The surface that this binder covers on its target, a Toprim domain-containing protein from Fusobacterium, combines helices rich in charged side chains with a loop bearing a valine and two phenylalanines. The binder is a 92-residue miniprotein that meets it mainly through its second strand and second helix. All structures and outcomes here are computed, so every statement about binding is a prediction, not a measurement.

The target sequence is: MEAKILYFVCEGITEVTLIKKLLEKNNYKSSSNDKEENKNLILFDLSSQKNIKIYLANCEGKDRCKKYVNSLLKSINDENFEIIFFLDADDSSKDVFFTGVKRTRDLVENILKNEDCSYSSYILPNDIEDGMTERLLNKCFLCNKTVKYIEETTFKEIEELKEIIINNKHKSLFMIMAALLAKKGVAHHFIENNFKSFDSKNEDLKKLENWILDKIS

The starting binder, our first working design, is: NKALDKHLEGVREAAKKLVEAALDIAIKNNSEARIKVPVKYEGNSMWLLQFIEKIDPNDPDAEKKKEEDYEETIEDIDFFLERVKKEIEAAQ

This is the structural model for those sequences.
């Protein structure tokens, strides 16, 4: 029986790491981890359990996603595959096109407009709202009183000093929590090494997890 | 909306020149490039970021790849301009 191949195309290393941890939480193990190639391509070979292989990859940003997918499509020899996008919505109020859930889905449509292949997308944080992976995970910290204090009080007080502009509150909040809870405040390292800091029962995290599990069922 | 159509045609023509220049540089320097295609019309401001992939100048197919990348990039710009036009019209 020929395995179905799922190509998970992620916007960045943060998304790759989150999805890797969700798969590992469900007792799936990667068969390789080649970080030295700067592409972060990870194979989950589920062919003995579910007749599925997952190639989990970092496309290094929305603006590189089309070139990555075009290169991928030229290398695919299999007939039973699906391309699955995990992209950030970002801030739809900015001047940059392809922001917000709708426009990010338009990007996916544009990437594959000349192709007859199966695809789907999950637009972070929750397939509905603006934001990114960090917005999702900020809602998931078990230390939720601290998150609320920083978001509702600390950021406001900092902005009132009028010395700095907080460019991305979701990412800043996440990095502060990572620095408080661990020695190293790099986002993907925190997710990899401190995944138990997140509430596994959070509705948005479970929504993403269940969406992924449905794809591999 | 004749005025919007004329404006977007001007944006498209400027973008074509920018894509040509970026591809020439990408081949000559064997390096990637990025361009910004802005639309600013009656209080609406939006821009598209386009990634231009490097082309190995020693590749025997380099000129063919340049032509293909040009056409693909123009199609992406046309998609962007079409969607921006709809958003501007909906905001009127």
């Amino acid at each position: 029986m020929e395995a179905k191949i799922l190509y998970f195309v992620c916007e960045g290393i943060t998304e790759v790491t989150l999805i890797k941890k969700l798969l590992e939480k469900n007792n799936y193990k990667s068969s390789s981890n080649d970080k030295e190639e700067n592409k972060n391509l990870i194979l989950f070979d589920l062919s003995s359990q579910k007749n599925i292989k997952i190639y989990l990859a970092n496309c290094e940003g929305k603006d590189r996603c089309k070139k990555y997918v075009n290169s991928l499509l030229k290398s695919i020899n299999d007939e039973n595959f699906e391309i699955i996008f995990f992209l950030d919505a970002d801030d739809s109020s900015k001047d940059v096109f392809f922001t917000g859930v709708k426009r990010t889905r338009d990007l996916v449509e544009n990437i594959l407009k000349n192709e007859d292949c199966s695809y789907s997308s999950y637009i972070l944080p929750n397939d509905i709202e603006d934001g990114m992976t960090e917005r999702l995970l900020n809602k998931c910290f078990l230390c939720n009183k601290t998150v609320k204090y920083i978001e509702e009080t600390t950021f406001k007080e900092i902005e009132e000093l009028k010395e700095i502009i907080i460019n991305n509150k979701h990412k800043s909040l996440f990095m502060i929590m990572a620095a408080l809870l661990a020695k190293k405040g790099v986002a993907h390292h925190f997710i990899e090494n401190n995944f138990k800091s997140f509430d596994s029962k959070n509705e948005d995290l479970k929504k993403l997890e269940n969406w992924i599990l449905d794809k591999i069922s | 909306n004749k005025a919007l159509d004329k404006h977007l045609e001007g944006v498209r023509e400027a973008a074509k020149k920018l894509v040509e220049a970026a591809l020439d540089i990408a081949i000559k320097n064997n390096s990637e490039a990025r361009i910004k295609v802005p639309v600013k019309y009656e209080g609406n401001s939006m821009w598209l970021l386009q990634f231009i992939e490097k082309i190995d100048p020693n590749d025997p197919d380099a000129e063919k790849k340049k032509e293909e990348d040009y056409e693909e990039t123009i199609e992406d710009i046309d998609f962007f301009l079409e969607r921006v036009k709809k958003e501007i019209e909906a905001a009127q």

Might a candidate with binder mutations Trp47 to Ser and Leu49 to Pro be expected to bind more poorly? Yes, far poorer binding is expected. In the working design's second strand, Trp47 lies against target Asp95 and Val96 and forms backbone hydrogen bonds with Asp95 and Phe97, while Leu49 touches target Asp63. The candidate cannot be placed reliably on the target, and this pair alone cannot tell us which mutation is responsible.

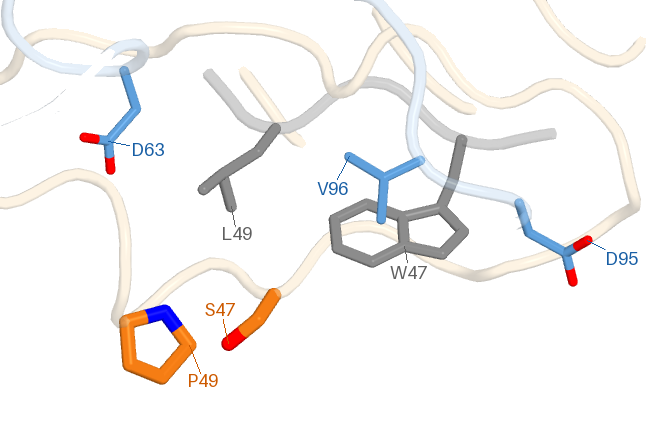
Trp47 to Ser and Leu49 to Pro are laid onto the earlier pose, with old side chains gray, new ones orange, and target Asp63, Asp95 and Val96 blue. Each close-up shows one of several predicted models, with close polar atoms joined by dashes; the description keeps to bonds found in a majority of the models.

Does Trp47 to Ser with Glu63 to Leu reduce the binder's predicted affinity? Yes, sharply, and again no dependable bound arrangement emerges. Binder Glu63, in the second helix, has no lasting target contact to lose, so suspicion falls on removing the large tryptophan ring.

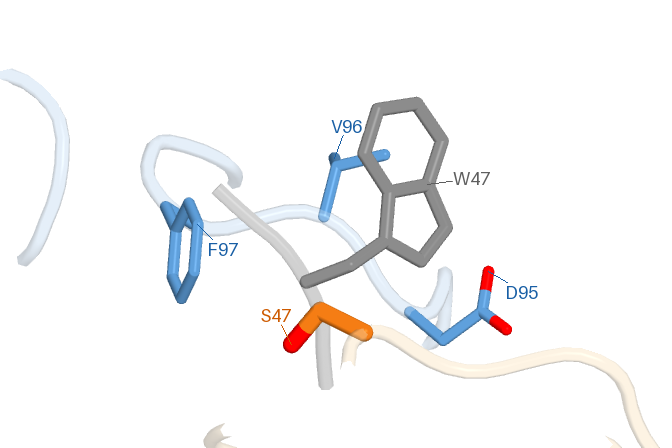
Trp47 to Ser is shown beside target Asp95, Val96 and Phe97.

Is predicted binding gained or reduced with Leu49 to Arg and Phe79 to Gly? It is greatly reduced, and the binder's position becomes uncertain. Phe79, in the second helix, ordinarily rests against target Asp106 and Asn110. Glycine removes that ring and tends to loosen helices, though the long, charged arginine on the strand could also contribute.

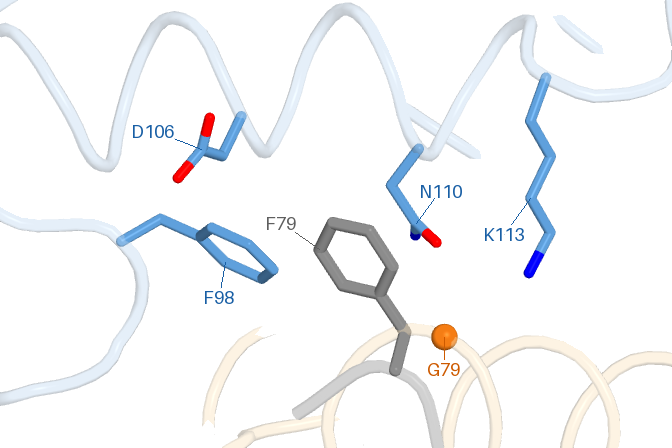
Phe79 to Gly is shown with target Phe98, Asp106, Asn110 and Lys113.

Would Trp47 to Ser alone leave the binder binding any differently from the working design? Yes, much more weakly in the prediction, with no trustworthy placement. This mutation is therefore enough to account for the first two results. In this strand as it stands, serine probably cannot replace the packing or structural support of a large hydrophobic side chain.

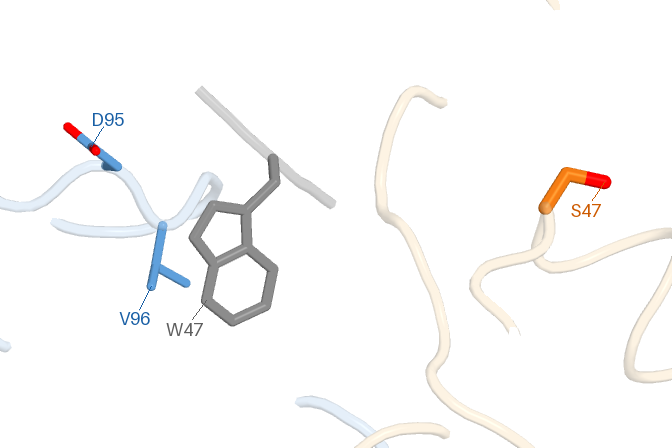
Trp47 to Ser is overlaid on the earlier pose near target Asp95 and Val96.

Would a candidate with Met46 to His and Asp76 to Tyr outcompete the working design? Plausibly not; they are predicted to be evenly matched. On the strand, His46 trades methionine's packing against target Phe97 and Arg103 for packing and a hydrogen bond with Asp95. On the helix, Tyr76 gives up salt bridges to target Lys66 and Lys113 and a hydrogen bond to Asn110, but lies against Lys66 and Leu107. Gains and losses may cancel, and neither mutation is kept.

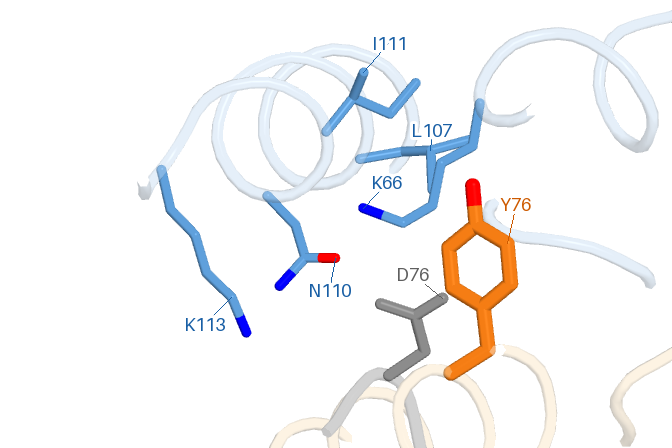
Asp76 to Tyr is shown among target Lys66, Leu107, Asn110, Ile111 and Lys113.

Might the Phe79 to Ala candidate be expected to bind more poorly? Yes, far more poorly, and no convincing complex is modelled. Alanine suits helices well, so the likely cause is the missing ring and its packing against target Asp106 and Asn110.

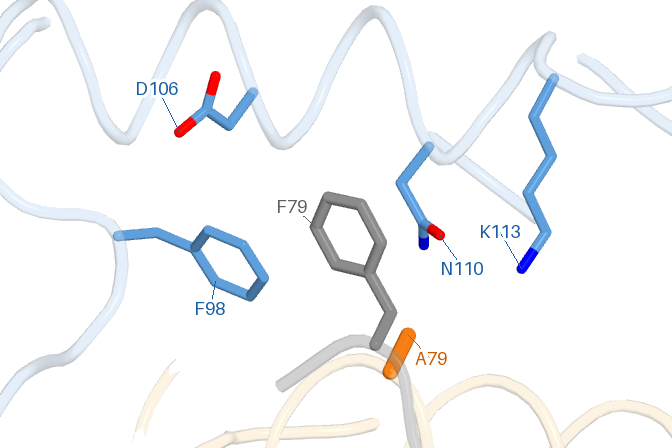
Phe79 to Ala is shown facing target Phe98, Asp106, Asn110 and Lys113.

Does Arg34 to Leu with Phe79 to Lys reduce the computed affinity? Yes, by a wide margin, leaving the bound position unresolved. Leucine cannot make the salt bridge from the binder's first strand to target Asp63. Lysine might seem a good partner for target Asp106, but it does not rescue a candidate lacking both the arginine and the ring.

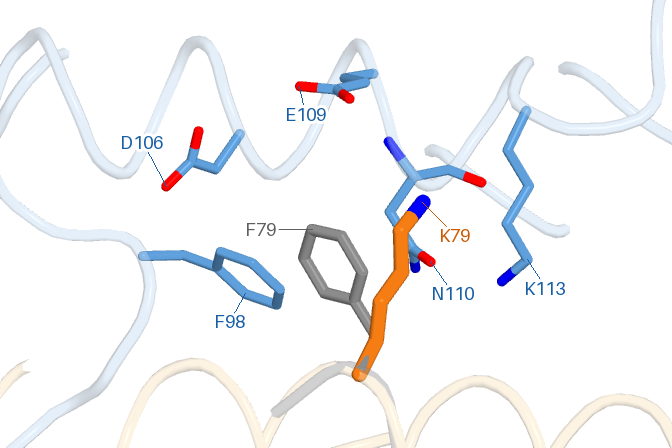
Phe79 to Lys is laid onto the earlier pose by target Phe98, Asp106, Glu109, Asn110 and Lys113.

Is binding gained or reduced with Trp47 to Met and Glu72 to Thr? Neither; it is predicted to stay about the same, so the working design stands. Met47 keeps the backbone hydrogen bonds to target Asp95 and Phe97, and binder Leu49 now reaches Val96, so tryptophan itself is dispensable. On the helix, Thr72 only grazes target Lys66, whereas glutamate made salt bridges to Lys66 and Lys67 and a hydrogen bond to Asn70.

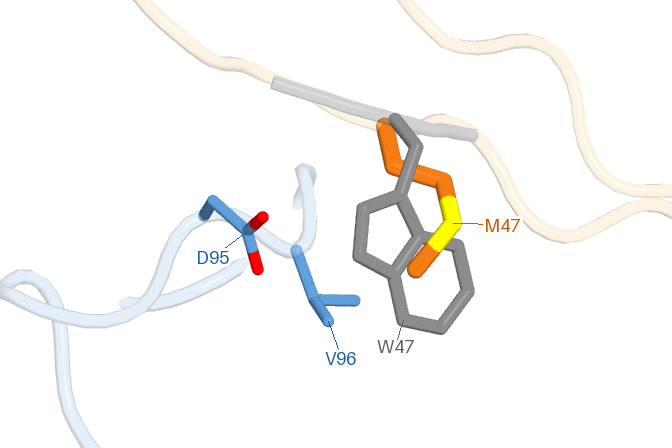
Trp47 to Met is shown next to target Asp95 and Val96.

Would Trp47 to Ser with Gln50 to Val leave the binder binding any differently? Yes, it is predicted to bind more strongly, and this candidate becomes the working design. Ser47 holds the backbone hydrogen bonds, binder Met46 gains packing against target Asp95 and Val96, and Leu49 also meets Val96. Since serine alone fared so badly, Val50 makes the difference, yet neither it nor the glutamine steadily touches the target. Valine favors strands, so it may brace this one in a shape that pairs with the target loop.

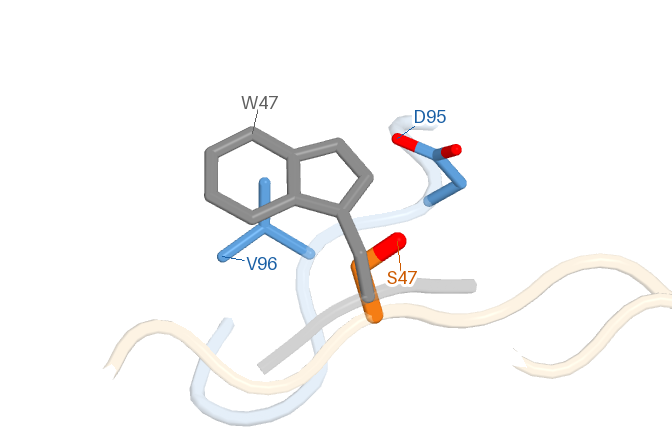
Trp47 to Ser is shown alongside target Asp95 and Val96.

Would a candidate with Asp76 to Asn and Glu87 to Lys outcompete this working design? No, it is predicted to lose heavily, with no reliable placement. Both mutations remove acids from the binder's helix: Asp76 pairs with target Lys66 and Lys113, and Glu87 with Arg103. Neutralizing one and reversing the other probably spoils the charge match.

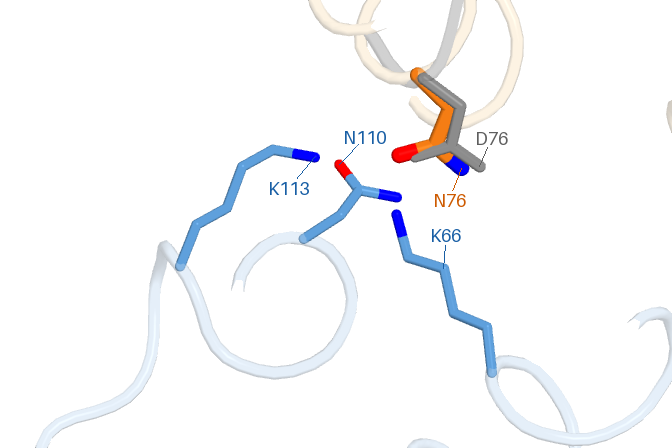
Asp76 to Asn is overlaid on the earlier pose near target Lys66, Asn110 and Lys113.

Might Ser45 to Asp with Glu87 to Lys be expected to weaken binding? Yes, severely, and the complex is again uncertain. Binder position 45 sits on the strand near target Asp95, so this candidate may put acid beside acid there, as well as lysine beside target Arg103. Either repulsion could matter.

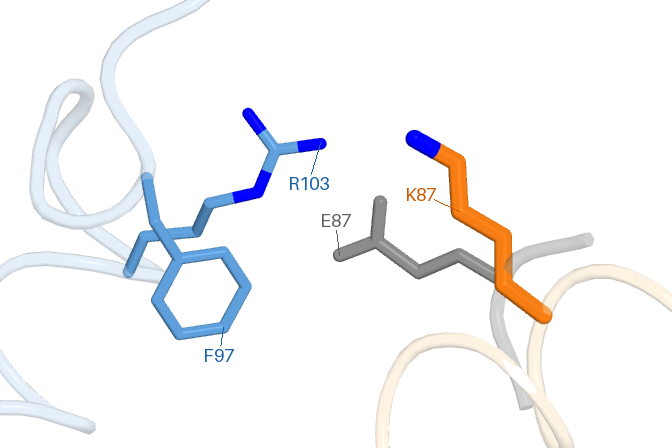
Glu87 to Lys is laid onto the earlier pose beside target Phe97 and Arg103.

Does Leu49 to Met with Glu72 to Lys reduce predicted affinity? Yes, it does. Met49 loses leucine's contact with target Val96, and binder Met46 loses its packing against Asp95 and Val96. Lys72 forfeits glutamate's salt bridges and hydrogen bond and brings a positive charge close to target Lys74. Both strand and helix seem to suffer, in shares we cannot separate.

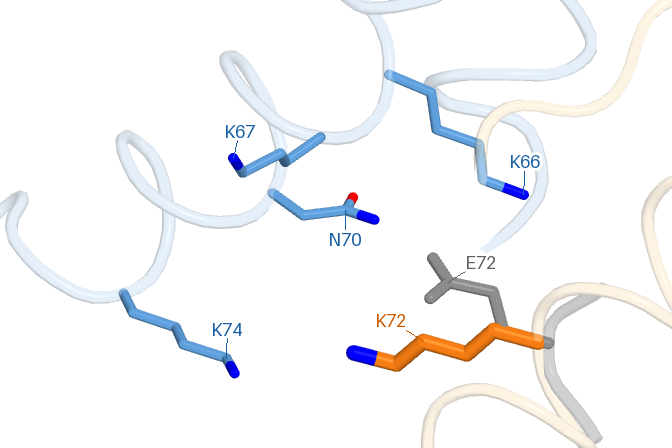
Glu72 to Lys is shown among target Lys66, Lys67, Asn70 and Lys74.

Is predicted binding gained or reduced with Leu49 to Pro alone? It is gained, and the proline joins the working design. Where leucine touched target Val96, proline touches both Val96 and Phe98. Binder Leu48 and Phe79 gain contact with target Phe97, and Ser47 adds a hydrogen bond to the backbone of Asp95, although some helix contacts go, including the salt bridge from Arg83 to target Glu109. Proline often disrupts strands, but here its rigid ring may fit the local shape. Its first appearance came with Ser47 and without Val50, a setting that fared badly even with leucine.

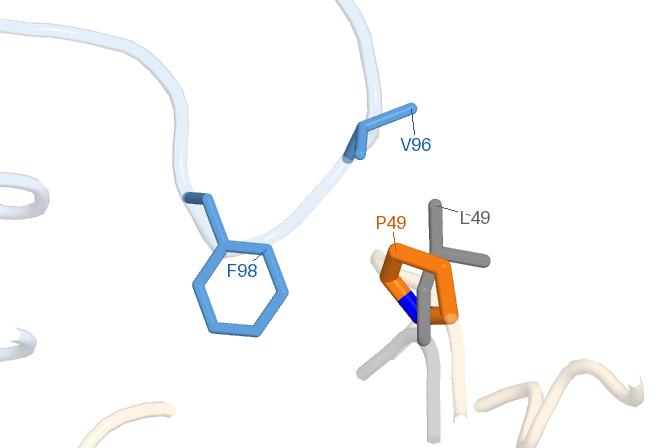
Leu49 to Pro is shown with target Val96 and Phe98.

Would Ser45 to His with Glu72 to His leave the binder binding any differently? Yes, more weakly, by prediction. His45 makes fuller contact with target Asp95 than serine did, but His72 merely brushes Lys66, losing the salt bridge to Lys67 and the hydrogen bond to Asn70. The missing acid is the likelier cause, although the earlier candidate containing Thr72 tolerated its loss.

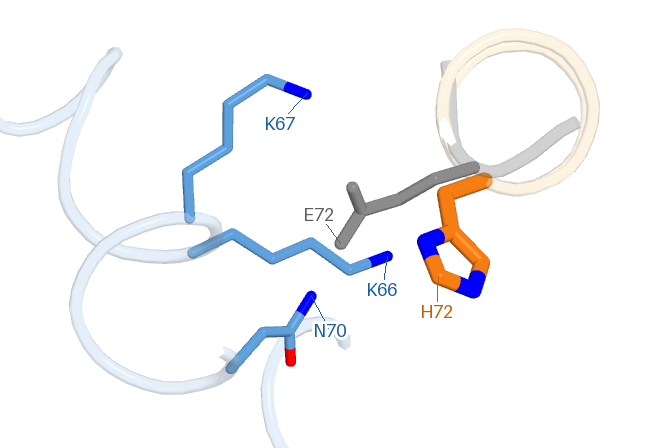
Glu72 to His is shown near target Lys66, Lys67 and Asn70.

Would a candidate with Phe51 to Trp and Phe79 to Leu outcompete the working design? No, it is expected to lose by a long way, and its position cannot be trusted. On the binder's strand, Phe51 lies against target Asp63, Arg64 and Lys67, where tryptophan may be too bulky. Leucine, though hydrophobic, may not reproduce the fit of Phe79 against target Phe97, Asp106 and Asn110.

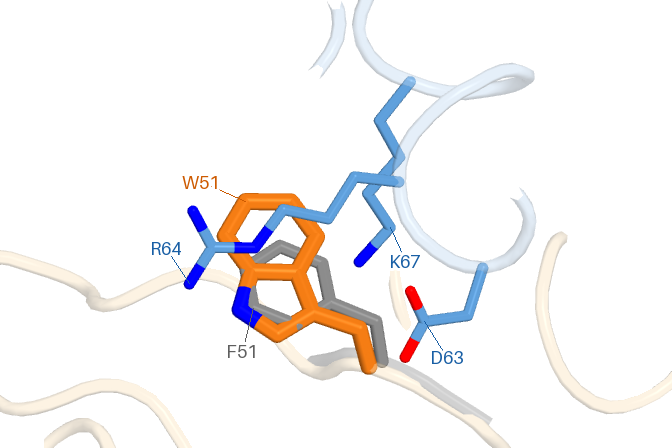
Phe51 to Trp is shown beside target Asp63, Arg64 and Lys67.

Might a candidate with Ser47 to Asp and Phe51 to Tyr be expected to bind more poorly? No; it is predicted to bind better, and both mutations enter the working design. Asp47 retains the backbone pairing, though serine's extra hydrogen bond goes. Tyr51 still rests against target Asp63 and Arg64, adding a hydrogen bond to Arg64 and, through its backbone, another to Lys67. Along the helix, binder Glu68 pairs with target Lys74 and Thr73 bonds to Lys67, while Glu72 loses its salt bridge. A ring with a hydroxyl plausibly suits this polar patch, but neither mutation can be credited alone.

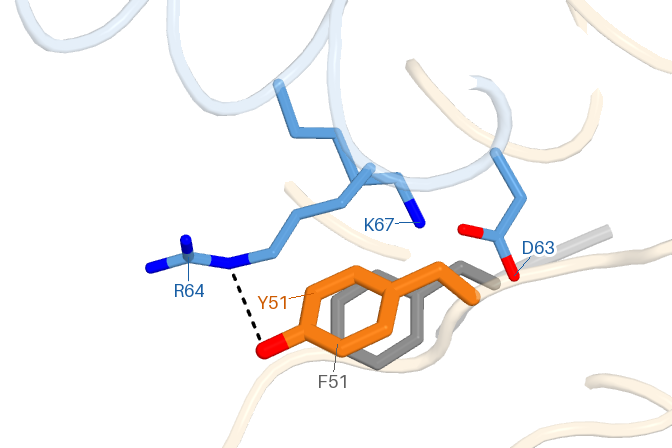
Phe51 to Tyr is shown with target Asp63, Arg64 and Lys67.

Does Ser45 to Tyr with Glu87 to Phe reduce the modelled affinity? Yes, greatly, so neither is kept. Tyr45 settles against target Asp95, but Phe87 scarcely reaches Arg103, with which glutamate formed a salt bridge. Binder Glu75 also loses its salt bridge to target Lys66. New helix hydrogen bonds to target Asn110 and Asn114 apparently do not compensate.

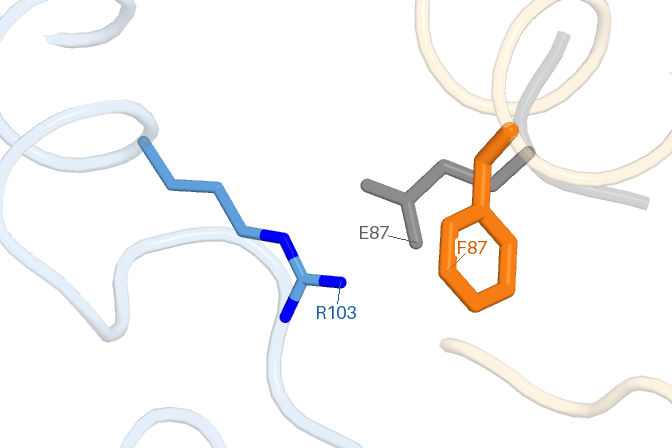
Glu87 to Phe is shown next to target Arg103.

The best design overall carries Trp47 to Asp, Leu49 to Pro, Gln50 to Val and Phe51 to Tyr, and is predicted to bind far better than the start, with a confidently modelled interface. Its sequence is: NKALDKHLEGVREAAKKLVEAALDIAIKNNSEARIKVPVKYEGNSMDLPVYIEKIDPNDPDAEKKKEEDYEETIEDIDFFLERVKKEIEAAQ

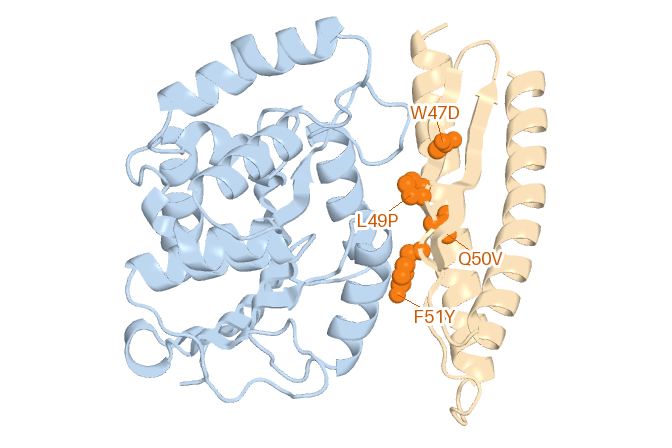
The whole final complex is shown with the target pale blue, the binder pale orange, and side chains that differ from the start as orange spheres.

What, then, does this target want from a binder? The predictions favor a strand whose backbone at position 47 pairs with target Asp95 and Phe97, flanked by hydrophobic Met46, Leu48 and Pro49 against the loop from Val96 to Phe98. The side chain at 47 can be small and polar when valine occupies position 50, but serine with the original glutamine is a combination to avoid. Tyrosine at 51, adopted together with Asp47, offers packing and hydrogen bonding around target Arg64, while binder Arg34 pairs with Asp63.

On the binder's helix, the predictions favor phenylalanine at 79, covering target Phe97, Asp106 and Asn110, with Phe80 and Arg83 also against Phe97. They favor acids facing the target's positive charges: Glu68 at Lys74, Asp69 at Lys67, Glu75 and Asp76 at Lys66, and Glu87 at Arg103. The clearest warning is against shrinking Phe79. Replacing Glu87, or putting lysine or histidine at 72, also looks unfavorable, though that evidence comes only from paired mutations.